# A nanobody on the helices of a tetratricopeptide repeat protein

The surface covered by this binder was mostly helical, a mix of hydrophobic, polar and acidic side chains with a few loop residues alongside. It belonged to a tetratricopeptide repeat protein from Lysinibacillus, possibly just one domain of it. The structures and binding effects described here, however plausible, were computed and not measured.

The target: MKNKAIDTMISGLKEPLTDLEKSSAFIYIGQLYVDLKEYNKASEYFHKGLKIVEHQEFYFSPNFSKIIKIFIKNEELEKATYWLENFKRRIPFDKKFSKTR

The starting binder, a 125-residue nanobody: QVQLQESGGGTVQPGGSLKLSCSAAPEIVKRYYAMGWFRQAPGQEREFVAGISLSDGSTYYADSVKGRFTISRDNAMNAVYLQMNSVKAEDTAVYYCAAGADIFLIRRRSLLDYWGQGTQVTVSS

The predicted pose of the binder on its target:
Amino acid sequence: MKNKAIDTMISGLKEPLTDLEKSSAFIYIGQLYVDLKEYNKASEYFHKGLKIVEHQEFYFSPNFSKIIKIFIKNEELEKATYWLENFKRRIPFDKKFSKTR
Amino acid sequence: QVQLQESGGGTVQPGGSLKLSCSAAPEIVKRYYAMGWFRQAPGQEREFVAGISLSDGSTYYADSVKGRFTISRDNAMNAVYLQMNSVKAEDTAVYYCAAGADIFLIRRRSLLDYWGQGTQVTVSS
């Protein structure tokens, strides 16, 4: 079931998508890999998704704290720090980013 | 197992109003932060109508329904609604509820895994 959802997402990524749509799809794939306990793949997809939009405005997602926890679980502390600082810079745009830890 | 359940379809006269409902199983709202509506007329592809974020209530509409349709949510009931006003013959379709990871993905039919069974809306004079 989760592998089928991943295949669906990867196939959909072949379509022309906006950066925000692409980012959301990668982050969702990352979450599916968390469910499969494939934490290295989850981390890879989370980072790829966030990199696509790292210099663009986007609204807070409840998933961002979960993403940080996965980077920490994977002992990727530089990645965790990088994205936490990126999210902090977005607080003036969307106050909910203050909830990310 | 029914994950998304639509209701409220039926026949309505041009210029009339109709309200569709979609209830979501608890498992859906734990992971999926957007819900929305698509529609499919005979011989056509399923097209996006409206979407709403379950986290902050922001909405998005297809241009063809802007100003006429309103999407809303009831988080306590795990439900979303589509208020259809000033309906036209072109609105005749099967309307499907869908769930997506966020407001950006809810627009993209090919990136959605969870769909309701559909409810028929027929606009006839």

Residues are numbered sequentially along each chain, without an antibody numbering scheme. At each step, a script made one or more changes to the running best, initially the starting binder, which had no reliable modelled position on the target.

## The binder's CDR loops

Step 1 combined S55→T in CDR2 with D102→F and L111→K in CDR3, for a loss in predicted affinity. These added a methyl group, replaced an acid with an aromatic ring and put a charge in place of a leucine. Neither design docked convincingly, so no contact explained the loss.

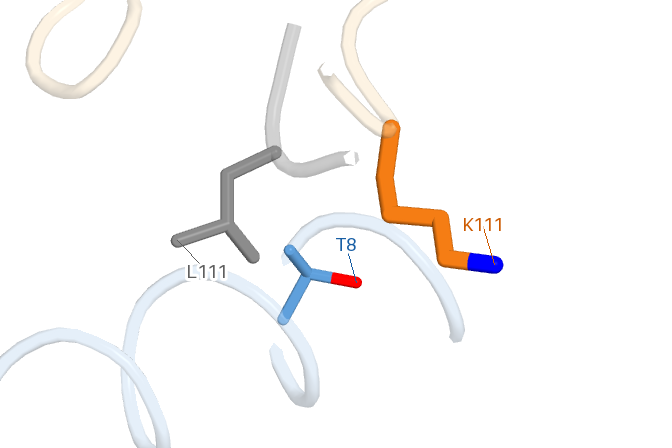
L111→K near target T8, with the old binder laid onto the new pose, the old side chain gray, the new one orange and the target's residues blue. These views use one predicted model apiece and draw its polar contacts as dashes; the text follows the consensus of the predictions, so the two can differ.

With R108→G in place in step 2, the binder appeared to underperform the running best in the prediction. Glycine removed a long, positive side chain from CDR3 and may have loosened the loop, but the binding position remained unresolved.

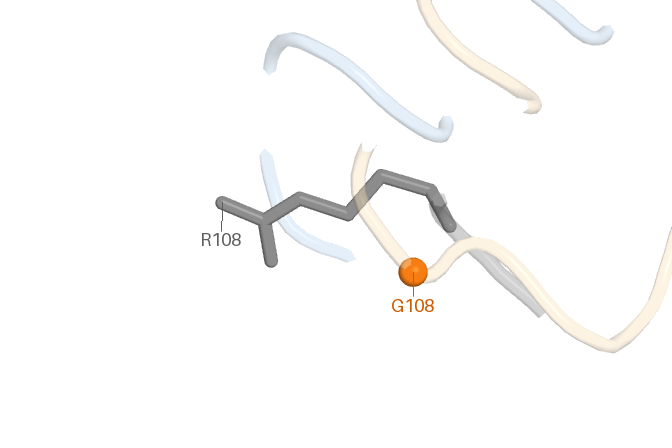
R108→G, with the old binder laid onto the new pose and no target residue close enough to draw.

When introduced alone in step 3, L111→I impaired predicted binding. Isoleucine kept the size and hydrophobicity of leucine while moving its branch closer to the backbone. There were still no trustworthy contacts to compare.

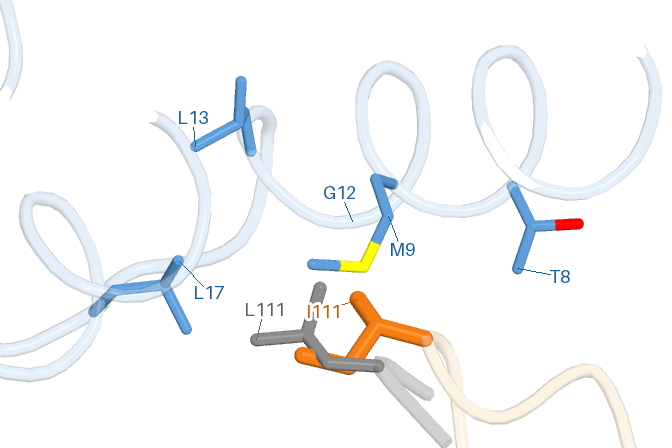
L111→I with target T8, M9, G12, L13 and L17.

Given Y33→N in CDR1 together with R109→G and L111→I, the step 4 variant was expected to fall short of the running best. It gave up an aromatic ring and a positive charge without finding a settled position, and the separate effects could not be untangled.

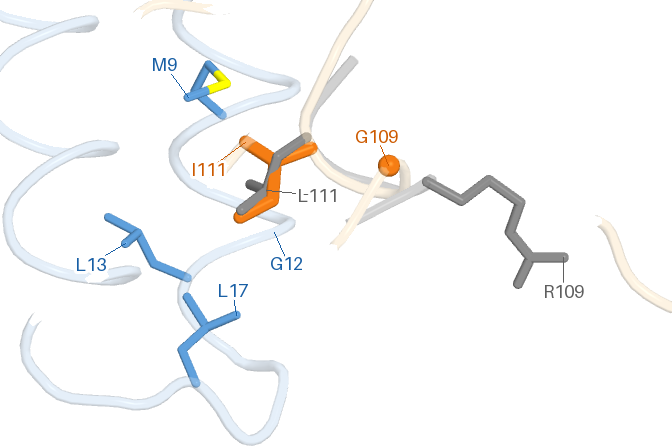
L111→I and R109→G with target M9, G12, L13 and L17.

Per the model, step 5's combination of Y33→N, I106→L and L111→I probably impaired recognition of the target. Both CDR3 changes merely exchanged hydrophobic isomers, and the docking stayed uncertain. The starting binder remained the running best.

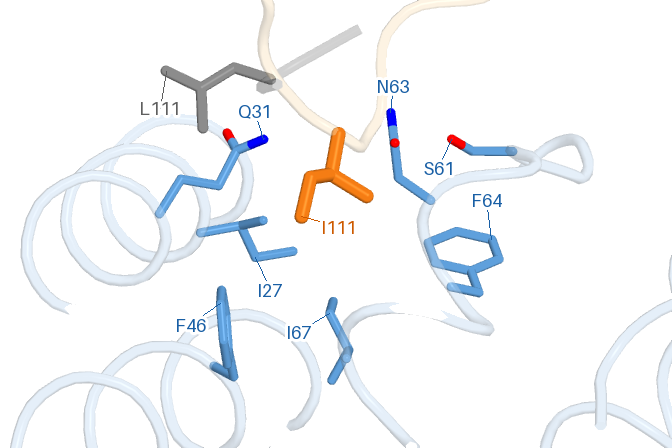
L111→I, with the old binder laid onto the new pose, near target I27, Q31, F46, S61, N63, F64 and I67.

The bottom line on step 6, L111→Y, was improved predicted binding. Where the leucine design had no dependable placement, Y111 lay against the target's M9, G12 and A25 and hydrogen-bonded to the backbone of M9 and L13. Glycine and alanine leave room on a helix surface for a flat ring, and tyrosine's hydroxyl can reach exposed backbone. That pairing probably anchored the loop, and Y111 was carried forward.

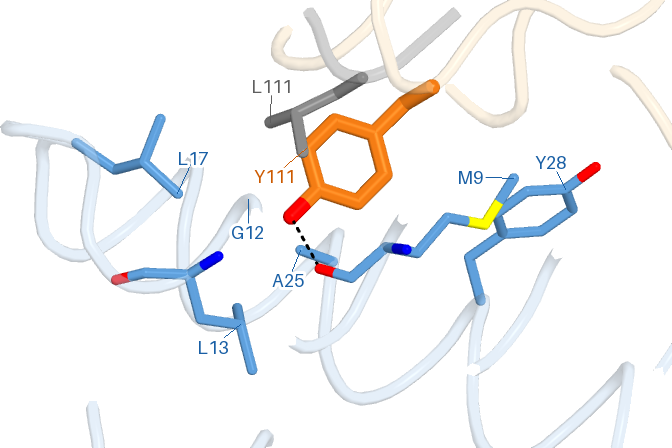
L111→Y with target M9, G12, L13, L17, A25 and Y28.

## The target's surface from M9 to A25

Step 7 made the change S110→G, and predicted affinity suffered a large loss. The binder's S110 had only grazed target M9 and E15, yet with glycine the model could no longer place the binder reliably. Such light contacts did not explain the drop. Extra flexibility immediately beside Y111 may have been responsible.

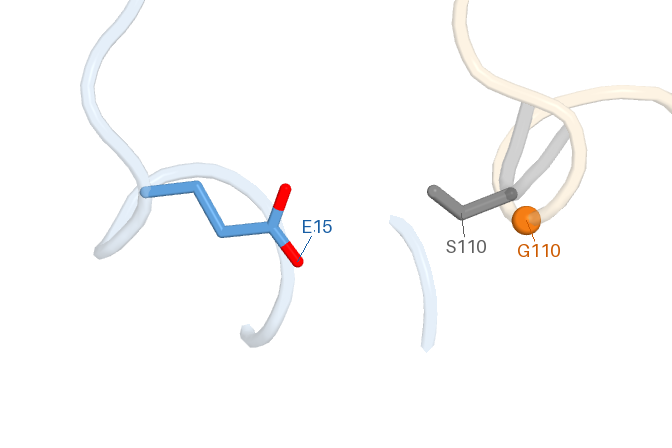
S110→G with target E15.

With D102→R, R108→L and Y111→E in place in step 8, the modelled binder appeared to underperform the running best by a wide margin. Previously, D102 had hydrogen-bonded to target S24, R108 had rested on L17 and formed a salt bridge with E21, and Y111 had covered the patch around G12. The variant reversed one charge, removed another and put an acid where the ring had been. Any of these could have cost it its defined position.

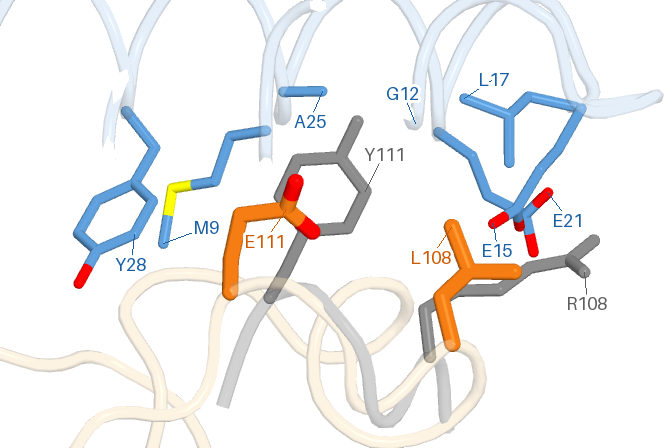
Y111→E and R108→L, laid onto the earlier design's pose, with target M9, G12, E15, L17, E21, A25 and Y28.

When introduced in step 9, Y111→P severely impaired predicted binding. Proline offered neither tyrosine's broad face for target M9, G12 and A25 nor its hydroxyl for the backbone, and it also restricts the shape of a loop. The docking became uncertain again, consistent with Y111 acting as an anchor.

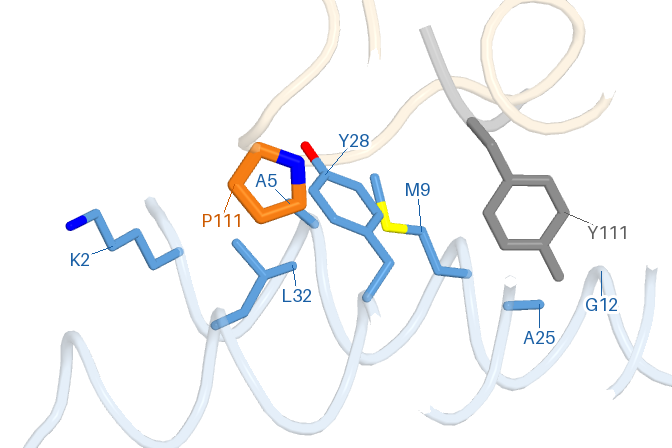
Y111→P, laid onto the earlier design's pose, with target M9, G12, A25, Y28 and their neighbours.

## The helix face around target S24 and Y28

Given Y33→N, A101→G and Y111→F, the step 10 variant was expected to fall short of the running best. Binder Y33 had leaned on target P62 and N63 and hydrogen-bonded to K66, while A101 had touched target Y28. Both side chains shrank, position 111 kept its ring but lost its hydroxyl, and no reliable placement survived. The hydroxyl may have mattered, but this step did not isolate it.

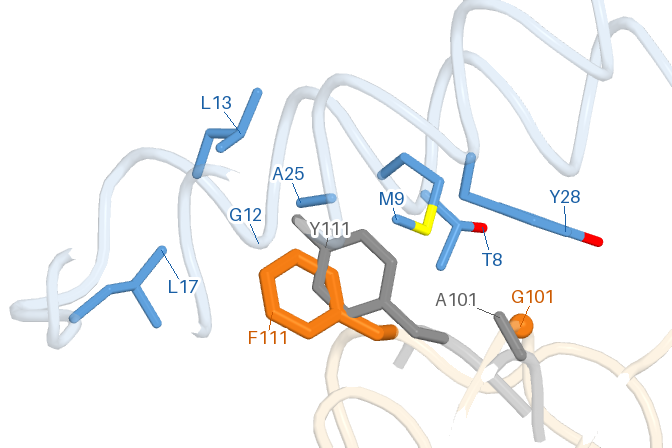
Y111→F and A101→G with target M9, G12, L13, A25, Y28 and their neighbours.

Per the model, A101→W in step 11 probably enhanced recognition of the target, and by a lot. Alanine had reached only target Y28, whereas tryptophan spread across I27, Y28, Q31 and N63. Its large indole ring suited a surface of hydrophobic side chains and flat amide groups that a methyl left mostly uncovered. Binder L105 also gained contact with Y28, and R108 packed more closely against E21, suggesting that the wider loop sat better. This variant became the running best.

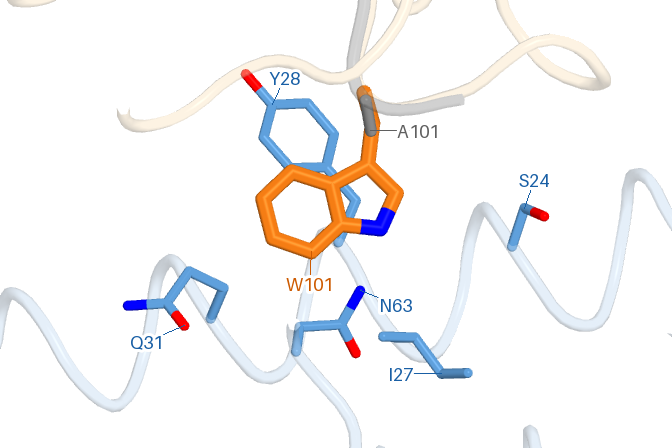
A101→W with target S24, I27, Y28, Q31 and N63.

The bottom line on step 12, F104→H, was poorer predicted binding. Phenylalanine had covered target L20 and E21, but the smaller, more polar histidine kept only L20. Elsewhere, binder D102 settled against S24, D113 against Y28, and R108 gained a salt bridge with E15. However, target Y28 lost its hydrogen bond from binder Y32 and its contact with L105. The new contacts apparently did not repay those losses.

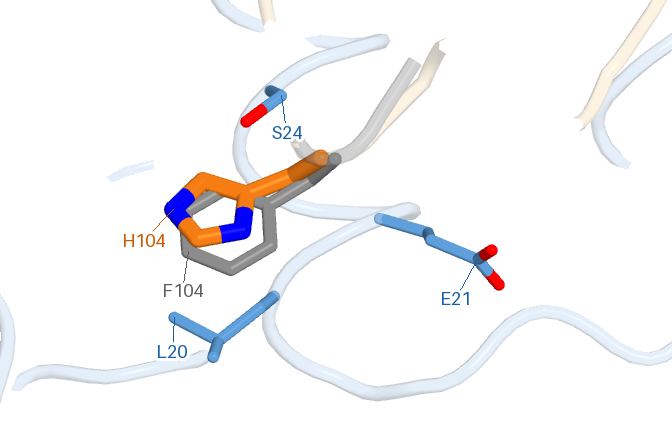
F104→H with target L20, E21 and S24.

Step 13 combined Y33→F, D102→E and D113→E, for a large loss in predicted affinity. In the running best, Y33 lay on target P62 and N63, D102 hydrogen-bonded to S24, and D113 just brushed A5, M9 and Y28. Although each change was conservative, together they left the binder without a credible position. A longer acid at 102 might have overshot S24, but it was not tested alone.

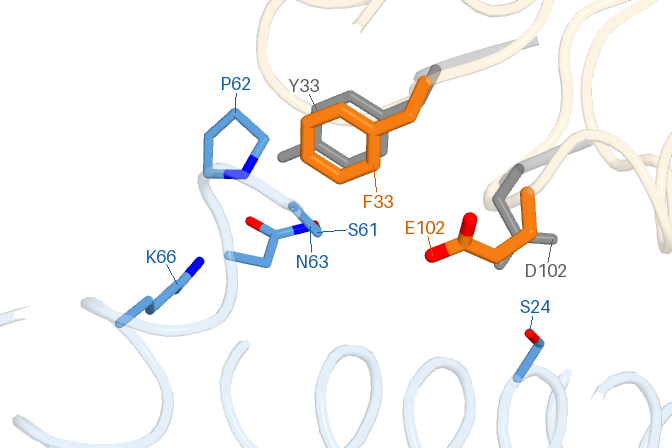
Y33→F and D102→E with target S24, S61, P62, N63 and K66.

With L105→H in place in step 14, the binder appeared to fall far behind the running best in predicted binding. Leucine had nestled among target E21, S24, A25 and Y28, on successive turns of a helix. With histidine there, the model lost its defined complex. A rigid, polar ring was probably a poor fit for this enclosed spot, where its nitrogens would need hydrogen-bond partners.

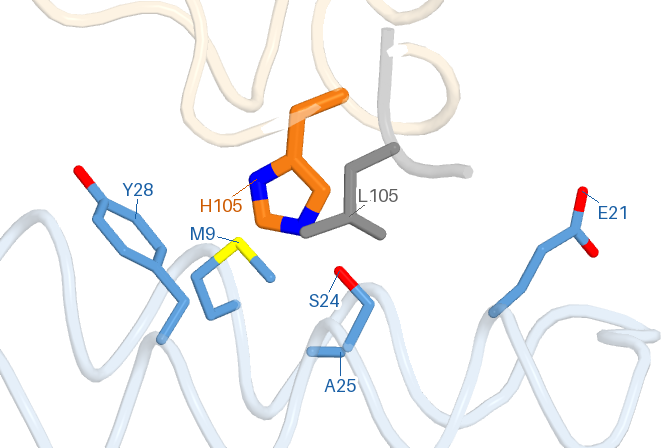
L105→H with target M9, E21, S24, A25 and Y28.

## The rim of the interface

When introduced in step 15, D113→S had essentially no effect on predicted binding. Aspartate had skimmed target A5, M9 and Y28, and serine still skimmed M9 and Y28. The charge seemed to contribute little at this peripheral position, and the running best stayed as it was.

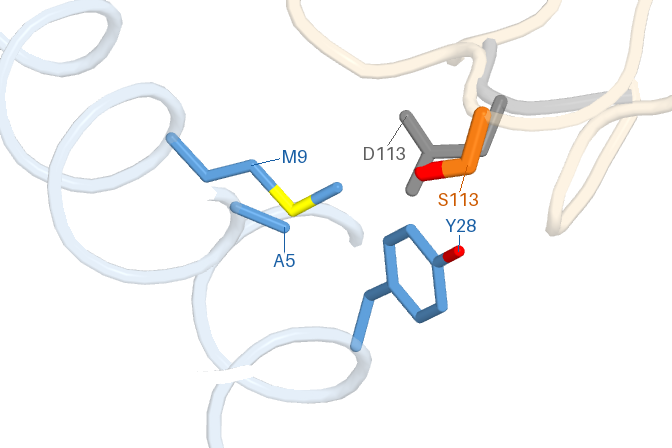
D113→S with target A5, M9 and Y28.

Given Y33→N, G100→A and D113→S, the step 16 variant was expected to surpass the running best. The contacts did not explain why: N33 gave up tyrosine's packing on target P62 and N63, position 100 had no lasting contact before or after, and S113 stayed marginal. Since D113→S alone had been neutral, the gain probably involved one or both of the other changes, perhaps with alanine stiffening CDR3 beside W101. Y33→N had also appeared in lower-ranked variants, but never alone. All three changes were carried forward.

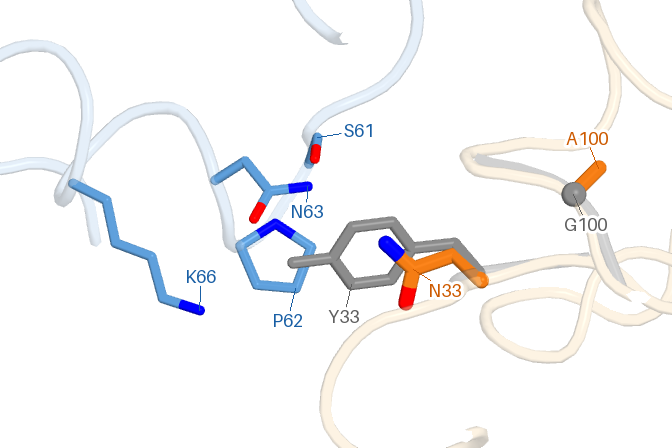
Y33→N and G100→A with target S61, P62, N63 and K66.

Per the model, F104→Y in step 17 probably left recognition of the target about the same. Tyrosine kept the contact with target L20, traded E21 for F58 and hydrogen-bonded to the backbone of Y59. Binder S55 also gained a backbone hydrogen bond to target K96. The extra bonds brought no clear advantage, possibly because polar groups must shed water to form them, and F104 was retained.

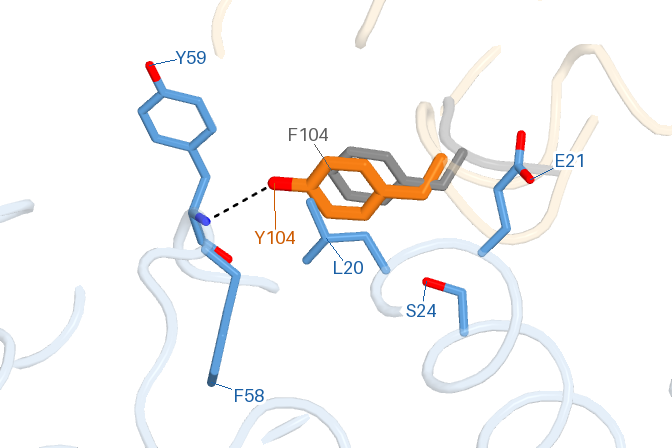
F104→Y with target L20, E21, S24, F58 and Y59.

## The whole interface

The best design overall was the one from step 16, carrying Y33→N, G100→A, A101→W, L111→Y and D113→S. Its predicted binding was far better than that of the start, though the modelled interface was only moderately confident.

The final binder: QVQLQESGGGTVQPGGSLKLSCSAAPEIVKRYNAMGWFRQAPGQEREFVAGISLSDGSTYYADSVKGRFTISRDNAMNAVYLQMNSVKAEDTAVYYCAAAWDIFLIRRRSYLSYWGQGTQVTVSS

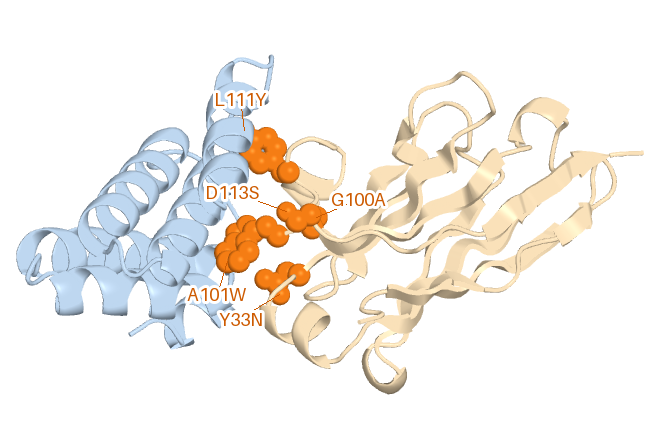
The whole final complex, with the target pale blue, the binder pale orange and the side chains that differ from the start as orange spheres.

The predictions favored a CDR3 with large aromatic anchors: tyrosine at binder position 111, covering target M9, G12 and A25 while bonding to the backbone, and tryptophan at 101, spanning I27, Y28, Q31 and N63. Between them, they favored a hydrophobic leucine at 105 and either phenylalanine or tyrosine at 104, against target L20.

Polar contacts completed the modelled interface. Binder R107 and R108 paired with target E21, R31 with D35, D102 with S24, and Y32 with Y28. These suggested keeping positive charges opposite the target's acids and a short hydrogen-bonding side chain at 102, although none was changed alone in a well-placed binder.

The predictions argued against histidine at 104 or 105, glycine at 108 or 110, and proline or an aliphatic side chain at 111. They left more freedom at the rim, where position 113 did not need its charge and the best design did without a ring at 33.